Engineer: The target is gamma-glutamylcyclotransferase from the Bacteroidota/Chlorobiota group.

Target sequence: MTPDLLFVYGSLRPADGHPMGRWLHTHARLLGPARTRGRLYDLGAYPGLIPAPDADREAAWVHGEVFRLPDPDRLLPRLDAYEGCGPQDHPPYLFERHPQPVVLADGARVTAWVYRYNRPVAGAPLIPSGDWLDRR

Starting minibinder: MTERERRRRQFATLARFFKEDGMSAEDFREVLVTYLEKQYHLRSAGDISADDLALIEEAADAYLA

The two are predicted to dock like this:
Amino acid sequence: MTPDLLFVYGSLRPADGHPMGRWLHTHARLLGPARTRGRLYDLGAYPGLIPAPDADREAAWVHGEVFRLPDPDRLLPRLDAYEGCGPQDHPPYLFERHPQPVVLADGARVTAWVYRYNRPVAGAPLIPSGDWLDRR
Amino acid sequence: MTERERRRRQFATLARFFKEDGMSAEDFREVLVTYLEKQYHLRSAGDISADDLALIEEAADAYLA
């Protein structure tokens, strides 16, 4: 199954102001605030989402937004290239795209693409809020 | 292939995609800065090497051509 939804938690978020966020908002439809399971780390210029283990009973949530991608076959290669897992990159990739459950603000559960950070986070600070925009 | 050649190929791929989508050269330059911050695990744009800054300017100039 190939989702047509994307969950964003860093520079792609509308409020971040980065050109890639503006590009995404131009080419995709913002559905609204959302959250997904994971831990969010401060990597300096950008955040990284690490999956939470299934046995983790504590609420480990990352906050962001979901976009609907009207043309995933066009948009996902562009996103992959920006995130370091595109055709010009080779393993091990910086981020990897995975489908995972996401909860929308109204409580609806959807499956969306998430770019998970694929490098070690040893030494990087955890963002306790799970929200890149609520750490500065 | 050299690191410089690899970086040029990465920038060329990004340029092709975002020029097609009408992204301004100014915005594209900022995309390259963030891309390099990720690739080198940099805390800020101020840590980008002079060689990589020159490659960004080269790519931005080619983007306008």
């Amino acid at each position: 199954m190939t989702p047509d939804l994307l969950f964003v938690y860093g520079s792609l978020r509308p409020a971040d102001g980065h050109p890639m966020g503006r590009w995404l908002h131009t080419h995709a439809r913002l559905l609204g605030p959302a959250r997904t399971r994971g831990r969010l780390y401060d990597l300096g210029a950008y955040p990284g989402l690490i999956p939470a283990p299934d046995a983790d009973r504590e609420a480990a949530w990352v906050h962001g937004e979901v976009f609907r991608l009207p043309d995933p076959d066009r948009l996902l290669p562009r996103l992959d290239a920006y995130e370091g897992c595109g055709p010009q990159d080779h393993p091990p990739y910086l981020f990897e795209r995975h489908p995972q459950p996401v909860v929308l603000a109204d409580g609806a559960r959807v499956t969306a693409w998430v770019y998970r950070y694929n490098r070690p986070v040893a030494g990087a600070p955890l963002i306790p809020s799970g929200d890149w925009l609520d750490r500065r | 292939m050299t690191e410089r050649e690899r970086r040029r190929r990465q920038f060329a791929t990004l340029a092709r995609f975002f020029k097609e989508d009408g992204m301004s050269a100014e915005d594209f330059r900022e995309v390259l800065v963030t891309y390099l911050e990720k690739q080198y695990h940099l805390r800020s744009a101020g840590d980008i090497s002079a060689d990589d800054l020159a490659l960004i300017e080269e790519a931005a100039d080619a983007y306008l051509a």

Analyst: Every structure and binding outcome here is computed, not measured.

Engineer: The first trial changes the binder by L14Y and D21Y. How does it fare?

Analyst: The calculation disfavors it, so the starting design remains the incumbent. In helix 1, binder Asp21 forms salt bridges with target Arg74 and Arg78 and a hydrogen bond with target Trp23. Tyrosine replaces these with packing, while binder Tyr14 loses leucine's contact with target Tyr82. Lost charge pairing is a plausible cost.

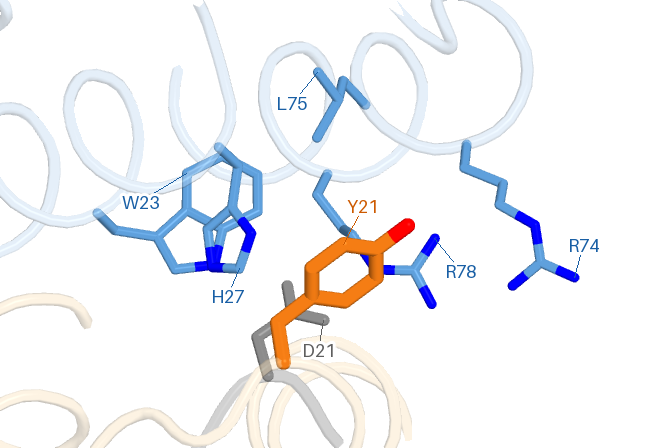
D21Y beside target Trp23, His27, Arg74, Leu75 and Arg78, with the old side chain gray, the new one orange and target residues blue. These views use one predicted model apiece and draw its polar contacts as dashes; a bond that most other predictions lack is treated as absent in the text.

Engineer: What about E30S, V31R and K38M in helix 2?

Analyst: They are strongly disfavored. Originally, binder Glu30 touches target Pro19, binder Val31 rests against target Met20 and Tyr82, and binder Lys38 pairs with target Glu83. Arginine may suit valine's hydrophobic site poorly, but the variant cannot be placed reliably, so its contacts are unknown.

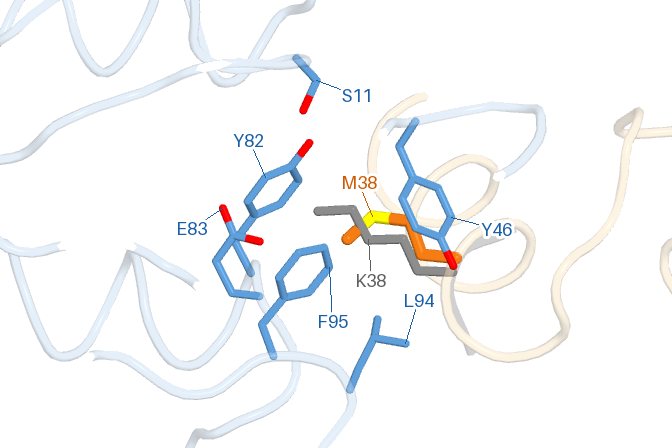
K38M with target Tyr46, Tyr82, Glu83, Leu94 and Phe95.

Engineer: And D21E with Q39F?

Analyst: That pair is disfavored. Binder Glu21 keeps the salt bridges and adds a hydrogen bond to target His27, while binder position 39 only grazes the target before and after. The contacts don't explain the decline.

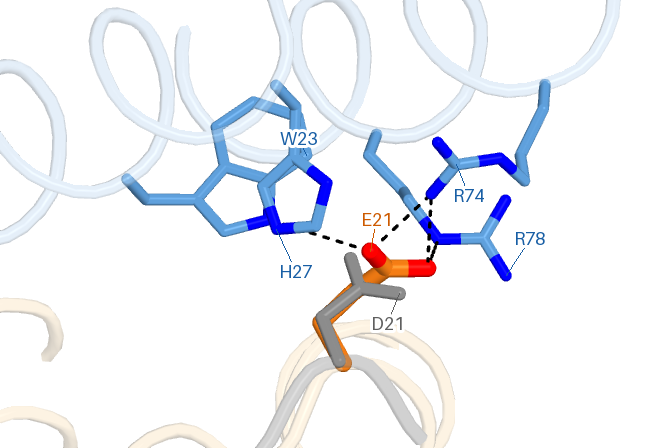
D21E among target Trp23, His27, Arg74 and Arg78.

Engineer: How do R6Q and K38D compare?

Analyst: They come out about level, and the incumbent stays. Binder Asp38 keeps a backbone hydrogen bond to target Tyr46 but loses target Glu83 and Phe95. In helix 1, binder Gln6 gains a hydrogen bond to the backbone of target Gln88 and meets target His90, possibly offsetting those losses.

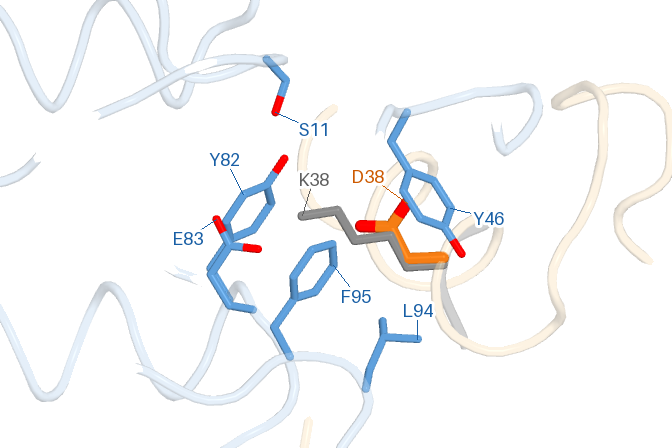
K38D near target Tyr46, Glu83, Leu94 and Phe95.

Engineer: What happens with F18Y, D21E and Q39Y?

Analyst: The calculation disfavors the combination. Binder Phe18, in helix 1, lies against target Met20, Trp23 and Arg78. Tyrosine adds a hydrogen bond to that arginine's backbone but leaves the tryptophan, and binder Glu21 lacks aspartate's hydrogen bond to the same ring. Binder Tyr39 stays peripheral. A poorer fit around target Trp23 may be responsible.

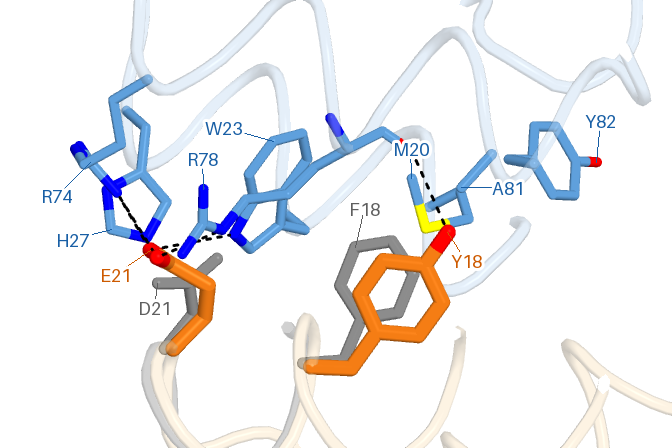
D21E and F18Y with target Met20, Trp23, His27, Arg74 and Arg78.

Engineer: What about T13V with K38R?

Analyst: This pair is favored and joins the incumbent. Binder Arg38 keeps lysine's salt bridge to target Glu83 and trades contact with target Leu94 for packing and a hydrogen bond with target Tyr82. Its broad guanidinium group can serve several partners at once, which may help. Binder Val13 touches target Gln88 as threonine does, though neither change is tested alone.

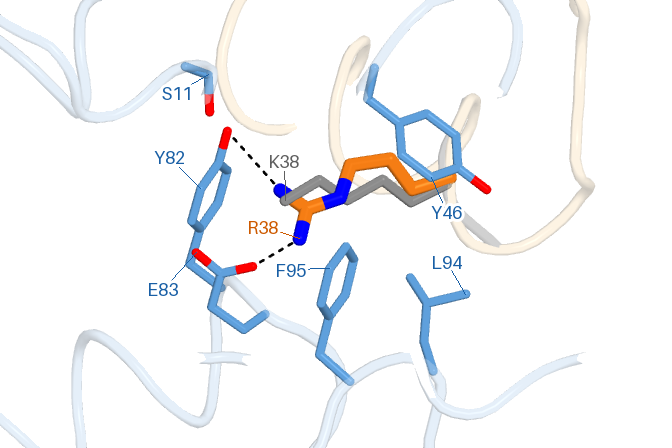
K38R among target Tyr46, Tyr82, Glu83, Leu94 and Phe95.

Engineer: How do D27S and E30W fare on that background?

Analyst: The calculation has no real preference, so neither is kept. In helix 2, binder Ser27 replaces a salt bridge to target Arg22 with a hydrogen bond. Binder Trp30 retains target Pro19 and also reaches target His18. The extra packing may balance the lost charge pair.

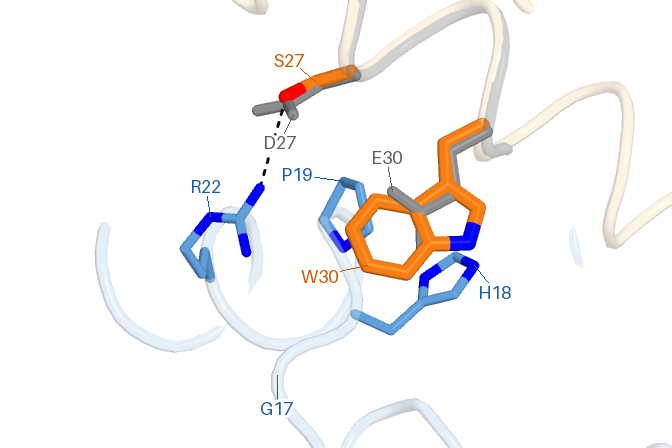
E30W and D27S beside target Gly17, His18, Pro19 and Arg22.

Engineer: And F17D, D21E and E30F together?

Analyst: They are disfavored. Binder Phe17 spans target Pro77, Arg78 and Ala81, whereas aspartate reaches only the arginine, forming a salt bridge. Binder Glu21 retains its charge pairs, and binder Phe30 adds target His18. The new contacts may not repay the lost ring, although D21E also appears in earlier disfavored trials.

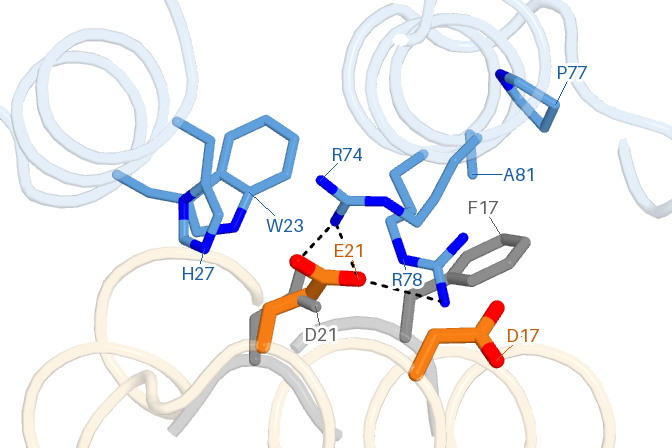
D21E and F17D with target Trp23, His27, Arg74, Pro77, Arg78 and Ala81.

Engineer: What do A25L and Y35F do?

Analyst: The calculation favors them, and both carry forward. In the incumbent's helix 2, Tyr35 hydrogen-bonds to target Gln88 and Asp89. Without the hydroxyl, the ring settles against target Tyr82, suggesting that aromatic packing suits this site. Binder position 25 has no lasting target contact either way, but an indirect contribution from leucine remains possible.

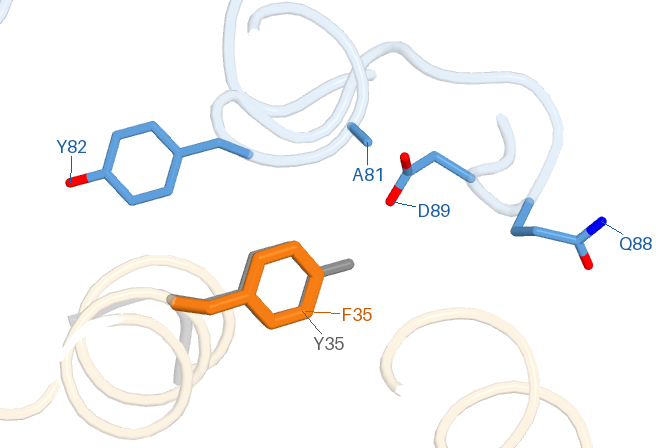
Y35F near target Ala81, Tyr82, Gln88 and Asp89.

Engineer: How about E3D, E20A and D21N in helix 1?

Analyst: They are heavily disfavored. Binder Ala20 gives up the salt bridge to target Arg78. Binder Asn21 hydrogen-bonds to target His27 and Arg78 but, being neutral, loses aspartate's salt bridges. Binder position 3 has little contact to lose, so removing the acids that face the target's arginines is the likelier cause.

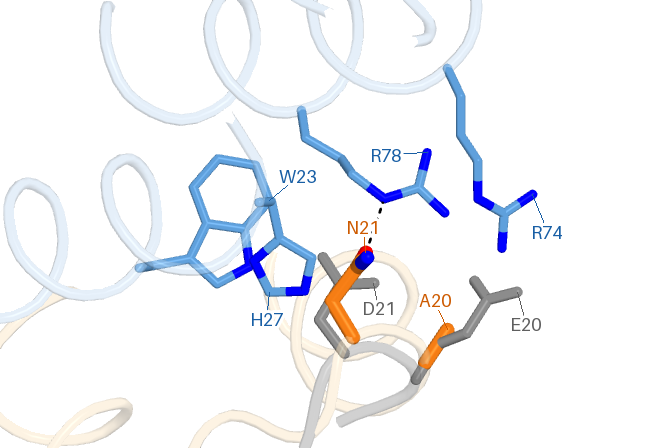
D21N and E20A beside target Trp23, His27, Arg74 and Arg78.

Engineer: What comes of M23R with R38Y?

Analyst: The calculation disfavors this by a wide margin. The binder adopts a different pose. Its loop residue 23 no longer leans on target Trp23, and its Tyr38 merely brushes target Asp16, abandoning the network around target Tyr46, Tyr82 and Glu83. Either change could drive the shift.

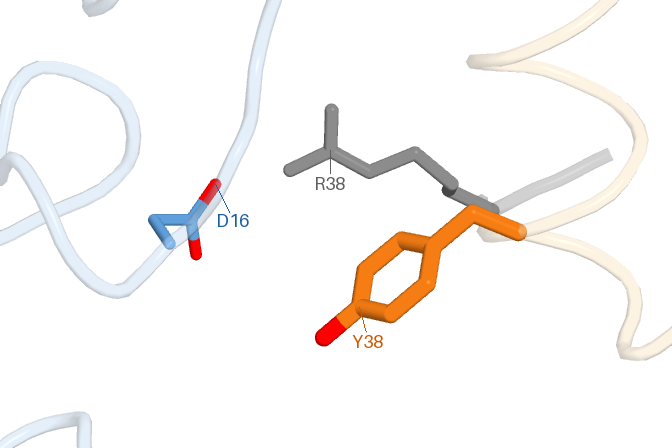
R38Y near target Asp16, with the old binder laid onto the new pose.

Engineer: And F18H with D21Y?

Analyst: These are strongly disfavored. Binder His18 keeps target Met20 and Trp23 but loses target Arg78. Binder Tyr21 offers a hydrogen bond to target Arg74 in place of the salt bridges. The missing charge probably matters again, and a more polar ring may suit the hydrophobic patch less well.

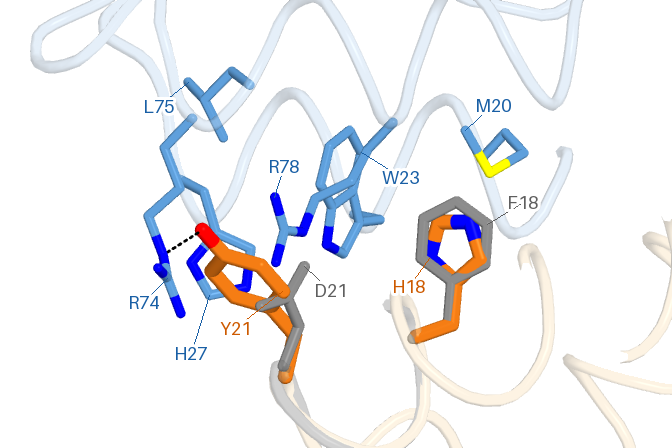
D21Y and F18H among target Met20, Trp23, His27, Arg74 and Arg78.

Engineer: Where do M23D and R38K land?

Analyst: They are sharply disfavored. Binder Lys38 resumes its starting contacts, giving up target Tyr82. Binder Asp23 leaves target Trp23 to pair with target Arg78, while binder Glu20 loses that arginine and binder Phe18 loses the tryptophan. The added acid may disrupt the local arrangement, though the return to lysine could share the blame.

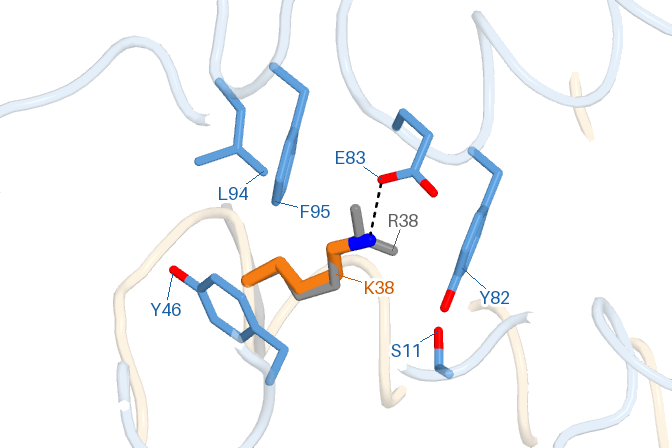
R38K with target Tyr46, Tyr82, Glu83, Leu94 and Phe95.

Engineer: What about A15R and F17L?

Analyst: The calculation disfavors them. Binder Leu17 touches target Arg78 but misses target Pro77 and Ala81, and binder position 15 makes no consistent contact before or after. Leucine is hydrophobic, but it seems to cover this stretch of target helix less well than a flat ring.

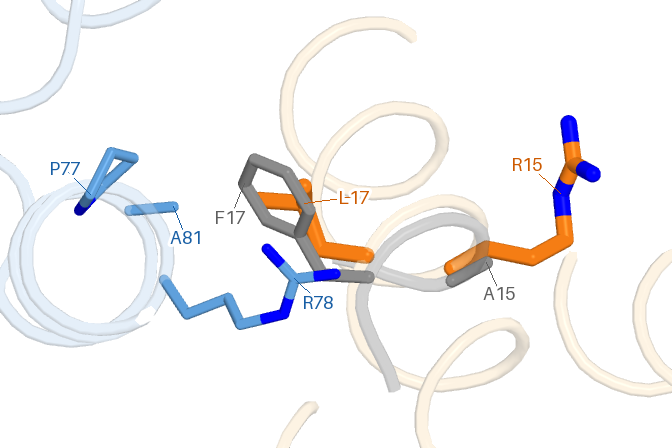
F17L and A15R with target Pro77, Arg78 and Ala81.

Engineer: How does the trial with F17D, T34H and L42M go?

Analyst: It is disfavored. Binder Asp17 again exchanges broad packing for a salt bridge to target Arg78. In helix 2, binder His34 still touches target His18 but loses threonine's hydrogen bond to it, along with contact to target Tyr82. Either exchange could hurt, while binder loop position 42 only skims target Ala45 throughout.

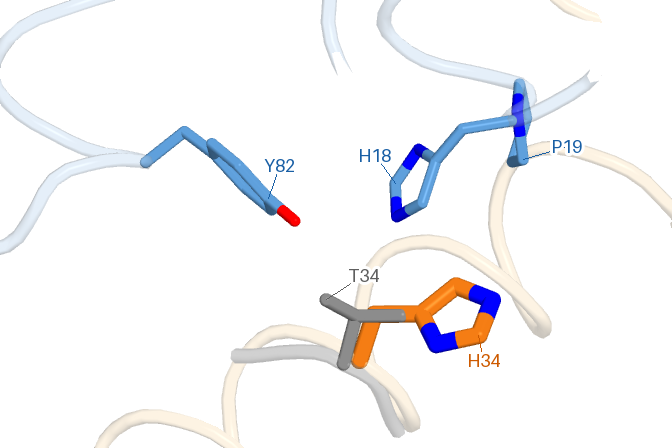
T34H beside target His18, Pro19 and Tyr82.

Engineer: And F17R, F35Y and E37I?

Analyst: They are neither favored nor disfavored, so the incumbent stands. Binder Arg17 lies against target Arg78 despite their like charges, binder Tyr35 swaps target Tyr82 for a hydrogen bond to target Asp89, and binder Ile37 hardly reaches target Ala45. New hydrogen bonds from binder Arg6 to target Gln88 and His90 might compensate, but the contacts don't clearly explain the tie.

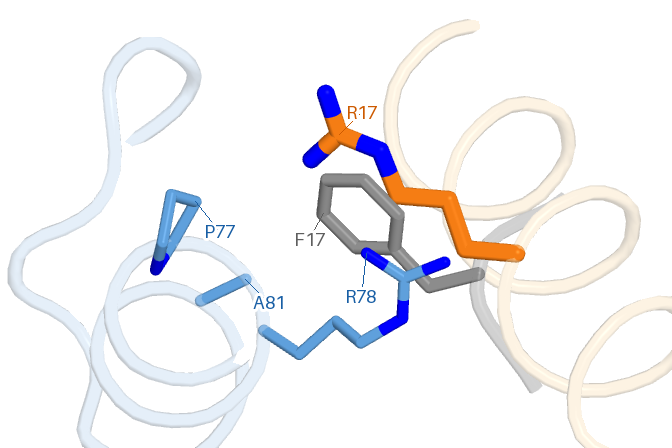
F17R near target Pro77, Arg78 and Ala81.

Engineer: What happens with R4K, E37V and D47E?

Analyst: The calculation favors them, and all are kept. Binder positions 4, in helix 1, and 47, in a loop, have no persistent target contact in either design. In helix 2, binder Glu37 grazes target Tyr46, and valine lightly touches both that residue and target Ala45. Such faint contacts leave the gain unexplained.

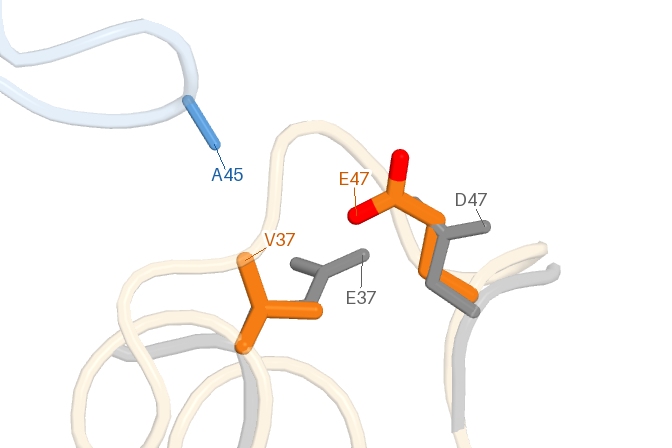
E37V and D47E with target Ala45.

Engineer: Which design is best overall?

Analyst: That last incumbent, carrying R4K, T13V, A25L, Y35F, E37V, K38R and D47E. It is strongly favored over the start, and its interface is predicted with confidence.

Final sequence: MTEKERRRRQFAVLARFFKEDGMSLEDFREVLVTFLVRQYHLRSAGEISADDLALIEEAADAYLA

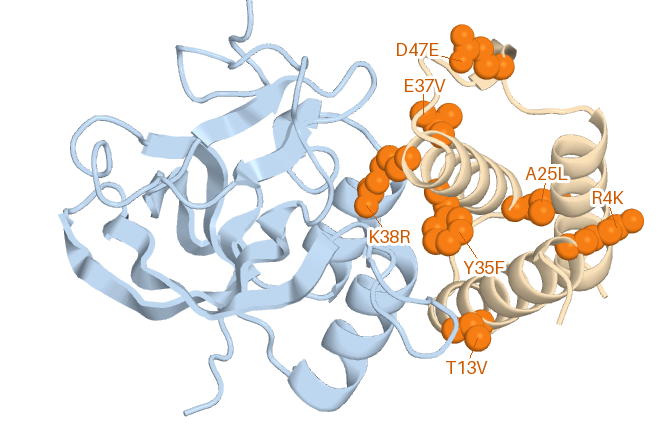
The whole final complex, with the target pale blue, the binder pale orange and side chains that differ from the start as orange spheres.

Engineer: So what does this target want from a binder?

Analyst: Because the changes come in groups, each preference is an inference. The predictions favor acids at binder positions 20 and 21, facing the patch formed by target Arg74 and Arg78. Aspartate appears best at 21, since every trial replacing it is disfavored, even with glutamate. Nearby, they favor hydrophobic Phe18 and Met23 on the binder against target Trp23. Binder Phe17 covers target Pro77, Arg78 and Ala81, although arginine is tolerated in one combination.

Around target Tyr82, the favored binder has nonpolar Leu14, Val31 and Phe35, a small hydrogen-bonding Thr34, and Arg38, which also reaches target Tyr46 and Glu83. The tie involving binder Asp38 suggests that the salt bridge there is not indispensable.

On the binder, the predictions argue against neutralizing the acidic pair, shrinking Phe17, making Phe18 more polar, or putting charge at 23 or 31. Extra hydrogen bonds and salt bridges are no guarantee of better predicted binding, especially when they displace existing packing.